The target was the probable U6 snRNA-associated Sm-like protein from Encephalitozoon cuniculi: MLDPFCFLKMYLKERVEVKTKSGEAYTGTLEGFDEHINLMLTCSSVEGSEDKVLFLRGENILFVGPRLLL

The starting antibody Fv, with its heavy (HC) and light (LC) chains each numbered sequentially, was: VH: EVQLVESGGGLVKPGGSLRLSCAASGFTFSLFDMHWVRQTPEKRLEWVATISSDGSRTYFPDSVKGRFTISRDNAKNSLYLQMNSLRAEDTAVYYCARLMFFVIPLHDEDEDVWGQGTTVTVSS VL: DIVMTQTPLSLSVTPGQPASISCKSSQRLLYSKRVDLLNWYLQKPGQSPQLLIYYAKFRASGVPDRFSGSGSGTDFTLKISRVEAEDVGVYYCMQNLEGPMTFGGGTKVEIK

Backbone model:
């Protein structure tokens, strides 16, 4: 099985969807991660406004994947 | 053990309706998007419907859009497919599935799960 | 819709010999410059489909290393280095890049 860090590197600067163990879902651009799978995402809430930065703790993350348009 | 068990299949005439159910167990159902996939008598697999984990978004291919609805009851760990205006080409085995479209398996049980299927036959 | 074309329709393989299955998509399946959103499934006789390979080349949990996936873009291959009796069934490729999700027509693998 591929190392999680290898997968995270493949998604750097790509839009991802993150699902937490509490059921929350976040969509944003994966800006960075660390050795504990803590993630940094950016997203815009309003056109023309400053991007919001989200830090998501690895212990709370259920999964991370591509944002797919069905 | 993770399980999906479908029910509600049967024989129905063209133009008729049928409601399928899927009972989920062994995982936190409310955290996952859920899907229906059907297998025709020719053994082709076709995606039929998707519902988001909280039930707020649904998706269908053009072949069933407007005729099928998908719903879920997270309190009952249940998924439903309402099929209306059935046609002969809807004849298939219908699978309930948890399909995982992500690359970071943070848990050992991060794999696709399919039910055993329930058979729908649309025939005069 | 993205059309997925599998060849051959069936294979009859001597035990211990290799098998190779082709899947071609009508559009490129790259999500990021590195990731192809192409899965392989195996449906054993009397069973529902089960995930075998994800992202074109990564084995799902519990899948033996005699299975390998390769390819990129529009051309993908599943190889079985030494076919065993338990590998009998129908193999399907599937794309999940854009809706509707679509499957290949299937390749039946038998032991002769």
């Amino acid at each position: 099985m591929l190392d999680p860090f290898c997968f995270l590197k493949m998604y750097l600067k790509e839009r991802v969807e993150v699902k937490t163990k509490s059921g929350e879902a976040y969509t944003g651009t994966l800006e960075g991660f660390d050795e504990h799978i803590n993630l940094m995402l950016t997203c815009s809430s309003v056109e023309g406004s400053e991007d919001k930065v989200l830090f998501l703790r690895g212990e709370n993350i259920l999964f991370v994947g591509p944002r797919l348009l069905l | 053990e993770v399980q999906l068990v479908e029910s509600g299949g049967g024989l129905v005439k063209p133009g008729g309706s049928l409601r399928l159910s899927c009972a989920a167990s062994g995982f936190t159902f409310s955290l996952f998007d859920m899907h229906w996939v059907r297998q025709t008598p020719e053994k082709r697999l076709e995606w039929v419907a998707t519902i988001s984990s909280d039930g707020s978004r649904t998706y269908f291919p053009d072949s069933v859009k407007g005729r099928f609805t998908i719903s879920r009851d997270n309190a009952k760990n249940s998924l439903y497919l309402q099929m209306n205006s059935l046609r002969a080409e809807d004849t298939a085995v219908y699978y309930c599935a948890r399909l995982m479209f992500f690359v970071i398996p943070l848990h050992d049980e991060d794999e696709d799960v399919w039910g055993q299927g329930t058979t729908v036959t649309v025939s005069s | 819709d993205i059309v997925m074309t599998q060849t051959p329709l069936s294979l009859s393989v001597t035990p211990g010999q290799p098998a190779s299955i082709s899947c071609k998509s009508s559009q490129r399946l790259l999500y990021s410059k590195r990731v192809d959103l192409l899965n392989w499934y195996l449906q054993k006789p009397g069973q529902s489909p089960q995930l075998l390979i994800y992202y074109a080349k990564f084995r799902a949990s519990g899948v033996p290393d005699r299975f390998s996936g390769s390819g990129s873009g529009t051309d993908f291959t599943l190889k079985i280095s030494r076919v065993e009796a338990e590998d009998v069934g129908v193999y399907y490729c599937m794309q999940n890049l854009e809706g509707p999700m679509t499957f290949g027509g299937g390749t039946k693998v038998e032991i002769k």

All structures and outcomes here come from computed predictions, not measurements.

The first step combined HC F101L, HC F102L and LC Y55K. HC F101 had rested on target L68, HC F102 had grazed target V64 to P66, and LC Y55 had hydrogen-bonded to target Y11. The set was predicted to weaken binding. Both leucines touched target L68, but the lysine lay against target F7 without the Y11 bond, one possible cost.

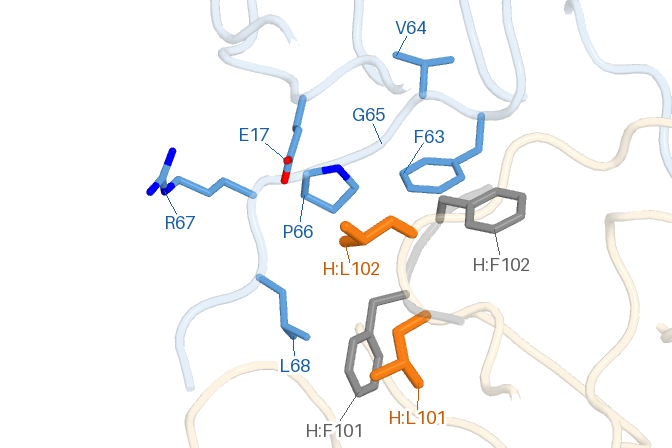
HC F101L and F102L near target F63, P66 and L68, with old side chains gray, new ones orange and target residues blue. In every panel, a dashed line is a polar contact in that particular model; some don't hold up in repeat predictions, and the text doesn't count them.

Next came LC Y31E, V35L and E98R. LC Y31 had bonded to the backbone of target R15 and touched P66, LC V35 had sat on target M10 and Y11, and LC E98 had brushed target L69. This step was predicted to strengthen binding and became the parent, the base for further substitutions. LC E31 hydrogen-bonded to target Y11, while LC L35 added target F7. The longer leucine probably covered this hydrophobic helix face better.

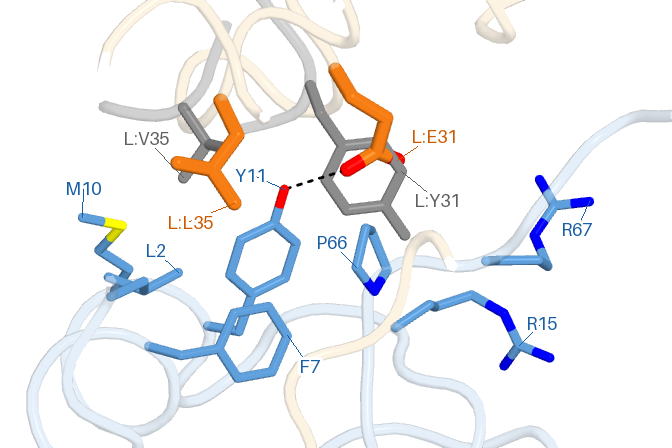
LC Y31E and V35L beside target F7, M10, Y11 and P66.

HC I104V, LC R34K and LC F58Y were conservative swaps. The isoleucine had skimmed target F63, the arginine had held target M10 and Y11 and salt-bridged to E14, and the phenylalanine had touched target L2. Predicted binding hardly moved, so the parent stayed. Lysine reproduced arginine's contacts, suggesting that either long, positive side chain suited this spot.

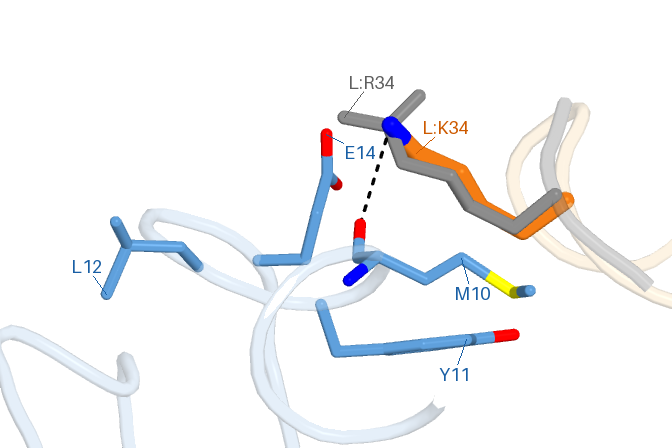
LC R34K beside target M10, Y11 and E14.

LC L30V, R34G and L35P altered a single loop. LC L30 had no lasting contact, whereas the other two covered target F7, M10, Y11 and E14. Binding was predicted to weaken. Glycine gave up the salt bridge and proline no longer reached F7, so the loop probably needed its longer side chains.

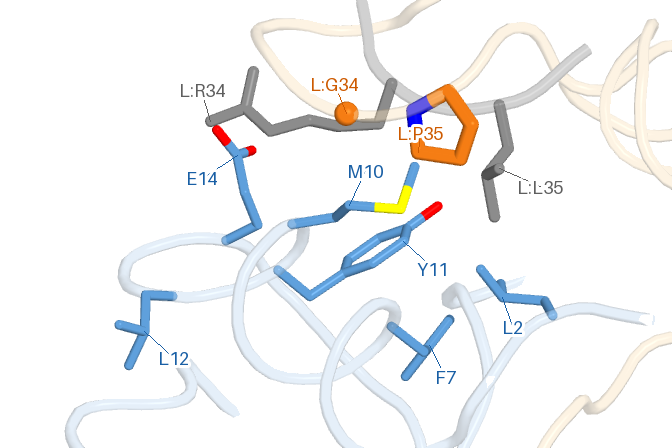
LC R34G and L35P near target F7, M10, Y11 and E14.

The following step made HC H107P, LC K57S and LC L97Y. The histidine had hydrogen-bonded to target K21, the lysine had no steady partner, and the leucine had grazed target L69. The prediction was essentially unchanged. Proline lost the K21 bond, but a new backbone bond between HC I104 and target F63 may have compensated.

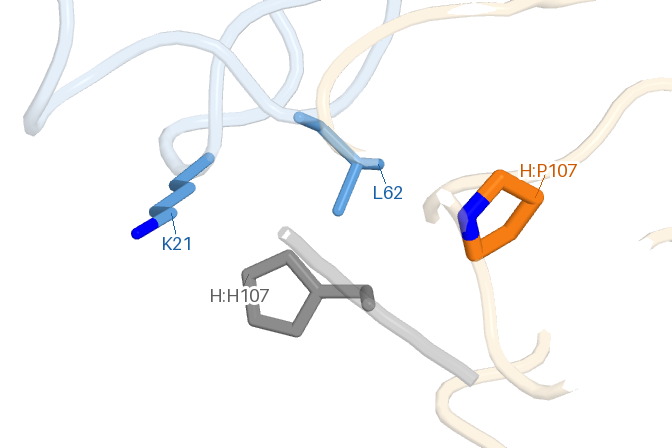
HC H107P near target K21 and L62.

HC S52Y, HC I104L and LC F58H replaced a serine with no stable contact, an isoleucine skimming target F63 and a phenylalanine on target L2. Together they were predicted to weaken binding. The tyrosine bonded to target R67, the leucine reached target I37, and the histidine stayed on L2. Lost HC contacts with target K19, K21 and L62 may have outweighed those gains.

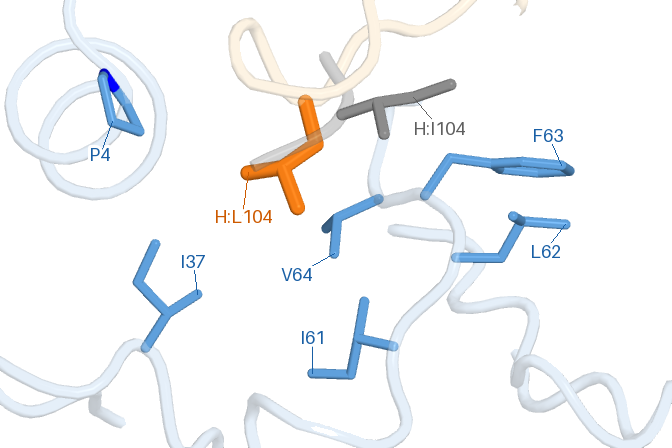
HC I104L near target I37, F63 and V64.

LC L35I, N96I and G99I introduced three isoleucines. LC L35 had covered target F7, M10 and Y11, while the others lightly touched the target's L68 to L70 tail. The result was weaker predicted binding. LC I35 kept the same partners and LC I99 met target L70, but HC F101 lost target L68. Extra bulk may have disturbed how the tail sat.

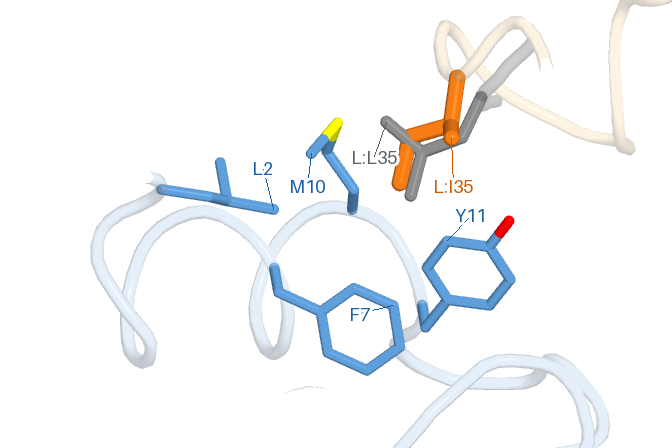
LC L35I beside target F7, M10 and Y11.

Then came HC F102L, HC P105I and LC R59I. The phenylalanine had leaned on target L68, the proline had brushed target L62 and F63, and the arginine had just reached target M1. Predicted binding held level. HC I105 nestled among target P4, I37, I61 and V64, a hydrophobic gain perhaps offset by contacts lost at target K21 and L62.

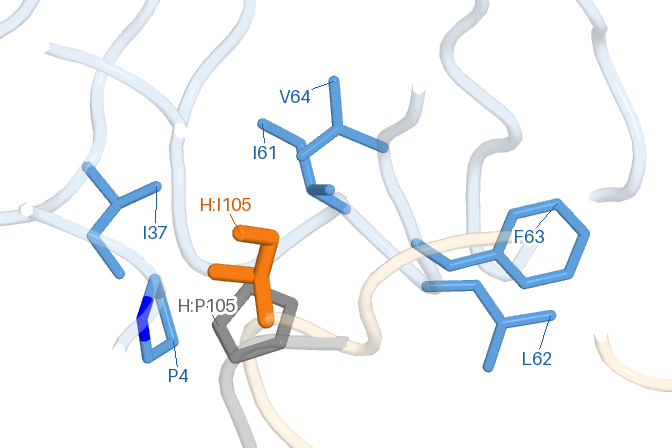
HC P105I near target P4, I37, I61 and V64.

HC L31N, HC D108E and LC N96H followed. HC L31 had touched target L62 and bonded through its backbone to target K19, HC D108 had no regular partner, and LC N96 had grazed the target's tail. The step was predicted to leave binding much as it was. The new asparagine kept L62 but not the K19 bond, and the other two remained peripheral, which may explain the indifference.

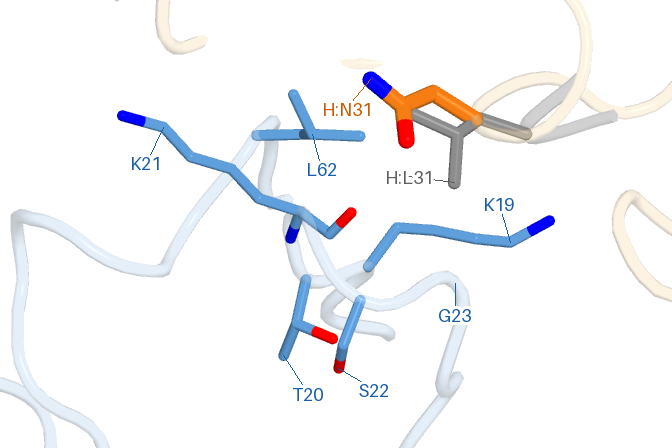
HC L31N near target K19, K21 and L62.

Another step joined HC S52R with LC F58Y and M101L. The serine had lacked a steady contact, the phenylalanine had rested on target L2, and the methionine had only skimmed target L70. These were predicted to strengthen binding, and all passed into the new parent. HC R52 formed a salt bridge with target E17, LC L101 settled against L70, and LC Y58 kept L2. The charge pair and snugger tail seemed the likeliest contributors, since LC F58Y had already appeared in a neutral step.

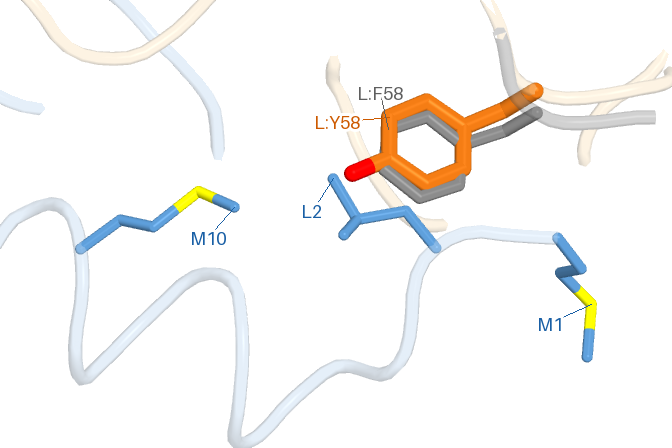
LC F58Y near target M1, L2 and M10.

HC L106D, LC E31T and LC L37Q were tried on that parent. HC L106 had lain against target P4, I37, I61 and V64, LC E31 had bonded to target Y11, and LC L37 had touched target P66. Little changed in predicted binding. The aspartate and threonine both disengaged while the glutamine kept P66. New contacts from HC V103 and I104 may have made up the difference.

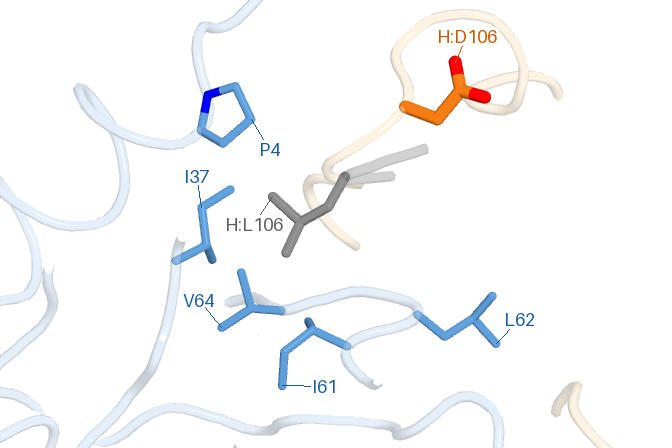
HC L106D near target P4, I37, I61 and V64.

With HC M100K, LC S32N and LC L97Y, the outgoing residues were a methionine on target F63, a serine bonded to target E14 and a leucine brushing target L69. Modelled binding stayed about the same. The lysine lost F63 and the asparagine scarcely reached E14, but HC F101 picked up target E17, P66 and R67, possibly balancing the losses.

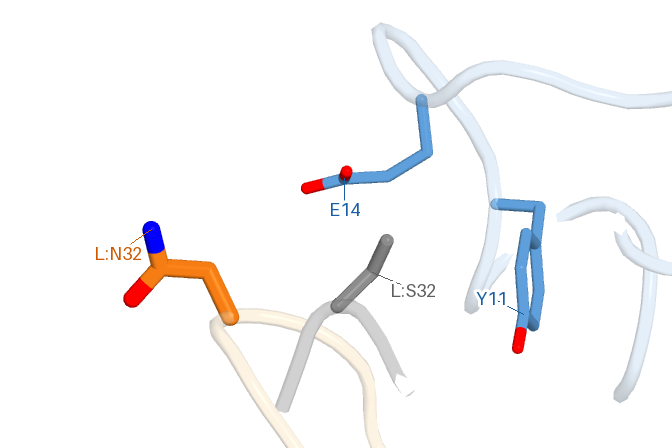
LC S32N beside target Y11 and E14.

Next were HC Y59I, HC V103M and LC Y58V. The tyrosines had touched target L70 and L2, respectively. HC V103 had contacted target L2, F7 and G65 and paired backbone to backbone with V64. The combination was predicted to weaken binding greatly. The methionine lay along target E17 to K19, F63 and V64 without that backbone bond, and LC G99 lost its own to target L69. The longer side chain may have spoiled the pairing with the target's strand, though it was never tested alone.

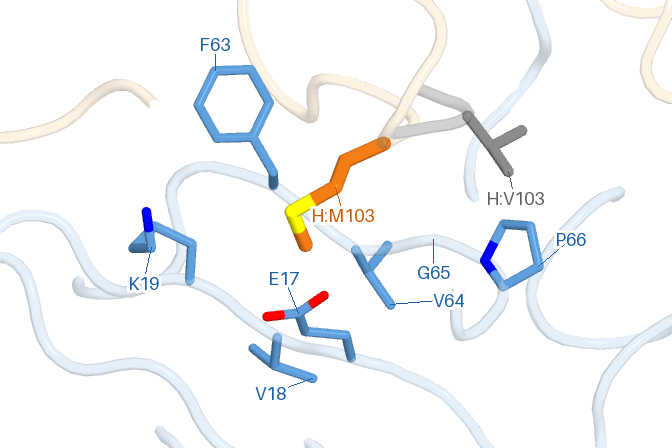
HC V103M near target E17, K19, F63 and V64.

HC M100Y, HC I104K and LC E31Y changed a methionine on target F63, an isoleucine on target L2, P4 and F7, and a glutamate bonded to target Y11. Predicted binding weakened. The antibody shifted, and although LC Y31 bonded to the backbone of target R15, both new HC residues largely lost contact. A charged lysine probably suited that hydrophobic patch poorly.

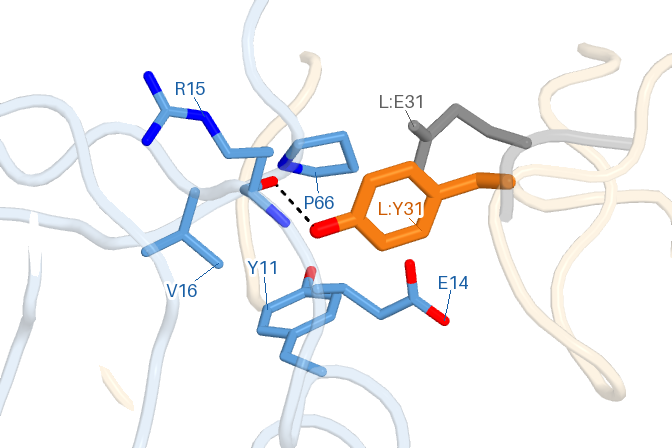
LC E31Y near target Y11, E14, R15 and P66.

HC L106D was then combined with two reversions, LC E31Y and R98E. The leucine had covered the patch around target I37, the glutamate had bonded to target Y11, and the arginine had grazed target L69. The predicted effect on binding was neutral. In a shifted pose, LC Y31 spread over target Y11, E14, R15 and P66. Tolerance of both reversions hinted that LC V35L had mattered most in the second step.

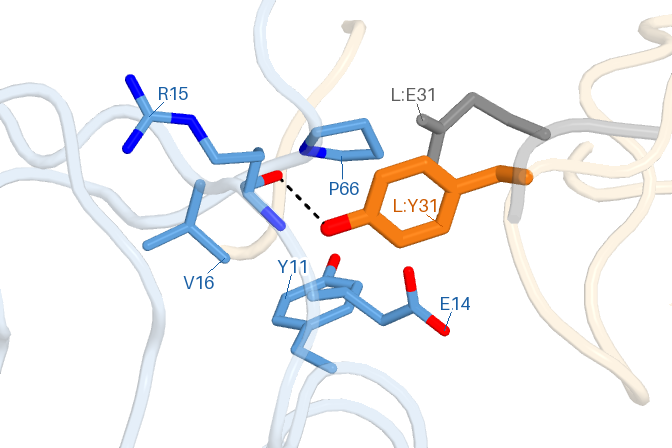
LC E31Y beside target Y11, R15 and P66.

LC E31W, Y58W and L97Y put larger rings at positions that had bonded to target Y11, touched target L2 and brushed target L69. Binding was predicted to be similar. The antibody moved, with LC W31 on target Y11, E14, V16 and P66 and LC W58 on target F7 and M10. The rings apparently traded old contacts for comparable ones.

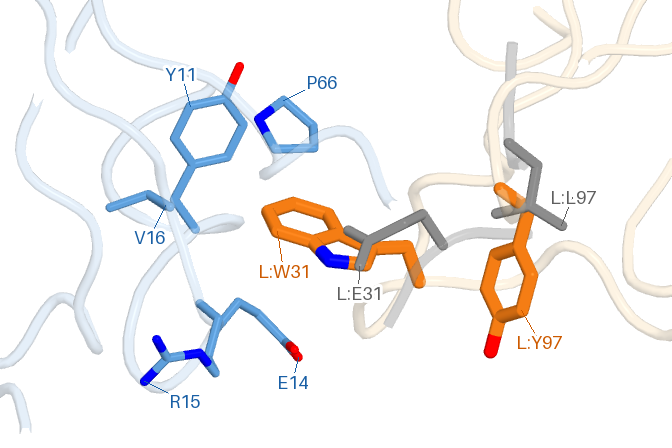
LC E31W and L97Y, with target Y11, E14, V16 and P66.

HC I104L, HC H107N and LC Y58F came next. The isoleucine had touched target L2, P4 and F7, the histidine target K21 and the I61 backbone, and the tyrosine target L2. No clear change in binding was predicted. The leucine moved to target F63, the asparagine nearly disengaged, and the phenylalanine kept L2, suggesting that the tyrosine's hydroxyl was dispensable.

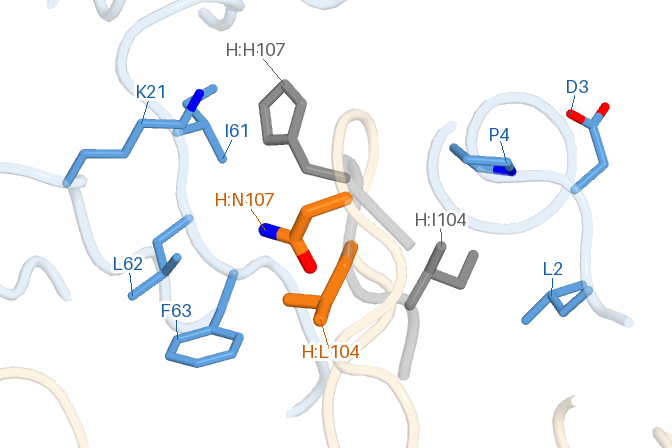
HC I104L and H107N near target L2, P4, K21 and F63.

HC L31Y, LC S32Y and LC R34F replaced a leucine on target L62, a serine bonded to target E14 and an arginine on target M10. The trio was predicted to weaken binding. HC Y31 added target K21 and LC F34 kept M10, but LC Y32 left E14 for target R15. Losing both a hydrogen bond and a positive charge near acidic E14 was a plausible cause.

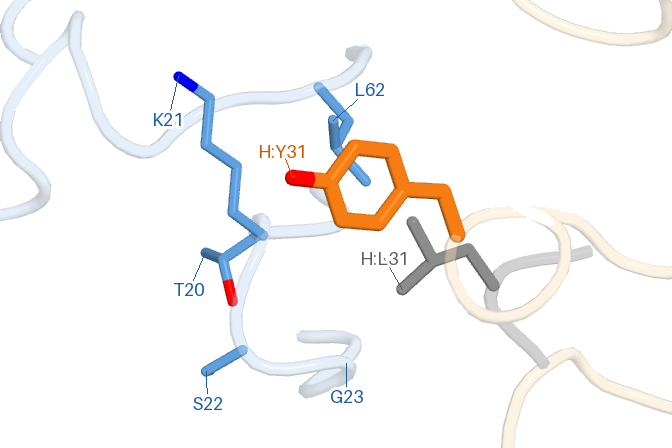
HC L31Y near target K21 and L62.

HC L106D was also paired with LC R34K and N96H. The leucine had covered target P4, I37, I61 and V64, the arginine had touched target M10, and the asparagine had skimmed target L68. This step was predicted to strengthen binding and was kept. LC K34 spanned target M10, Y11 and E14, and as HC D106 let go, HC P105 took over I37 and I61. Each substitution had appeared in a neutral step, so the benefit may have depended on the combination; the contacts did not single out a cause.

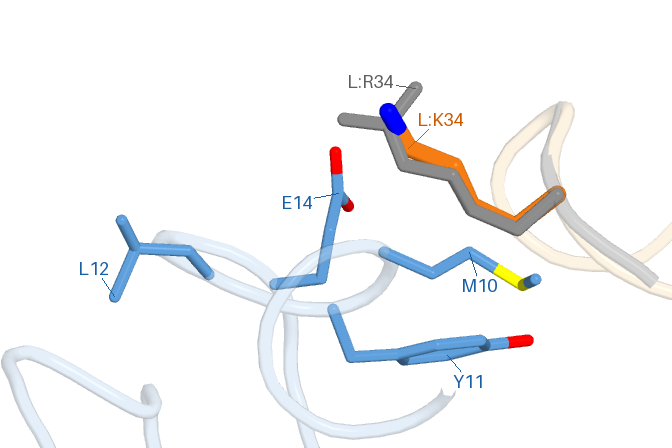
LC R34K beside target M10, Y11 and E14.

That design was the best overall, predicted to bind far more strongly than the start. It carried HC S52R and L106D with LC Y31E, R34K, V35L, F58Y, N96H, E98R and M101L: VH: EVQLVESGGGLVKPGGSLRLSCAASGFTFSLFDMHWVRQTPEKRLEWVATIRSDGSRTYFPDSVKGRFTISRDNAKNSLYLQMNSLRAEDTAVYYCARLMFFVIPDHDEDEDVWGQGTTVTVSS VL: DIVMTQTPLSLSVTPGQPASISCKSSQRLLESKKLDLLNWYLQKPGQSPQLLIYYAKYRASGVPDRFSGSGSGTDFTLKISRVEAEDVGVYYCMQHLRGPLTFGGGTKVEIK

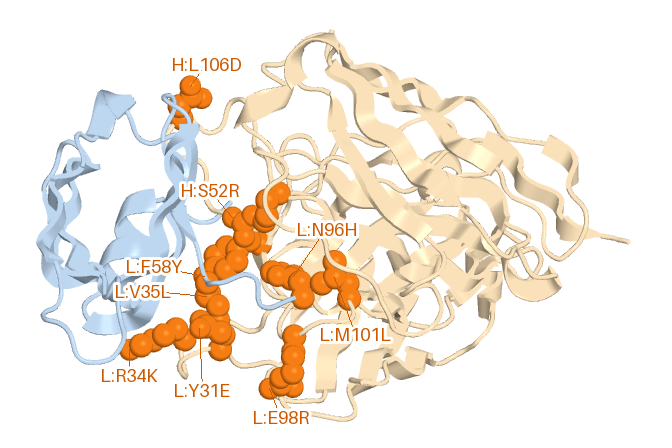
The final complex, with the target pale blue, the binder pale orange and side chains that differ from the start as orange spheres.

Because substitutions always came in groups, the lessons for single positions remain inferences. The predictions favored hydrophobic cover for the target's N-terminal region: leucine at LC 35 against target F7, M10 and Y11, and tyrosine or phenylalanine at LC 58 against target L2. Along the target's F63 to G65 strand, they favored valine at HC 103, backbone-bonded to target V64, beside a hydrophobic HC 102. The target's tail was held by HC F101 on L68, the LC G99 backbone on L69, and HC Y59 and LC L101 on L70.

Around those patches, the predictions favored positive side chains facing the target's glutamates, with arginine at HC 52 for E17 and lysine or arginine at LC 34 for E14. LC 31 and HC 107 tolerated variety, and HC 106 did not need to be hydrophobic. The combinations to avoid, by these predictions, were those that removed the charge at LC 34, added bulk at LC 99, put lysine at HC 104 or LC 55 or, above all, broke the backbone bonds to target V64 and L69.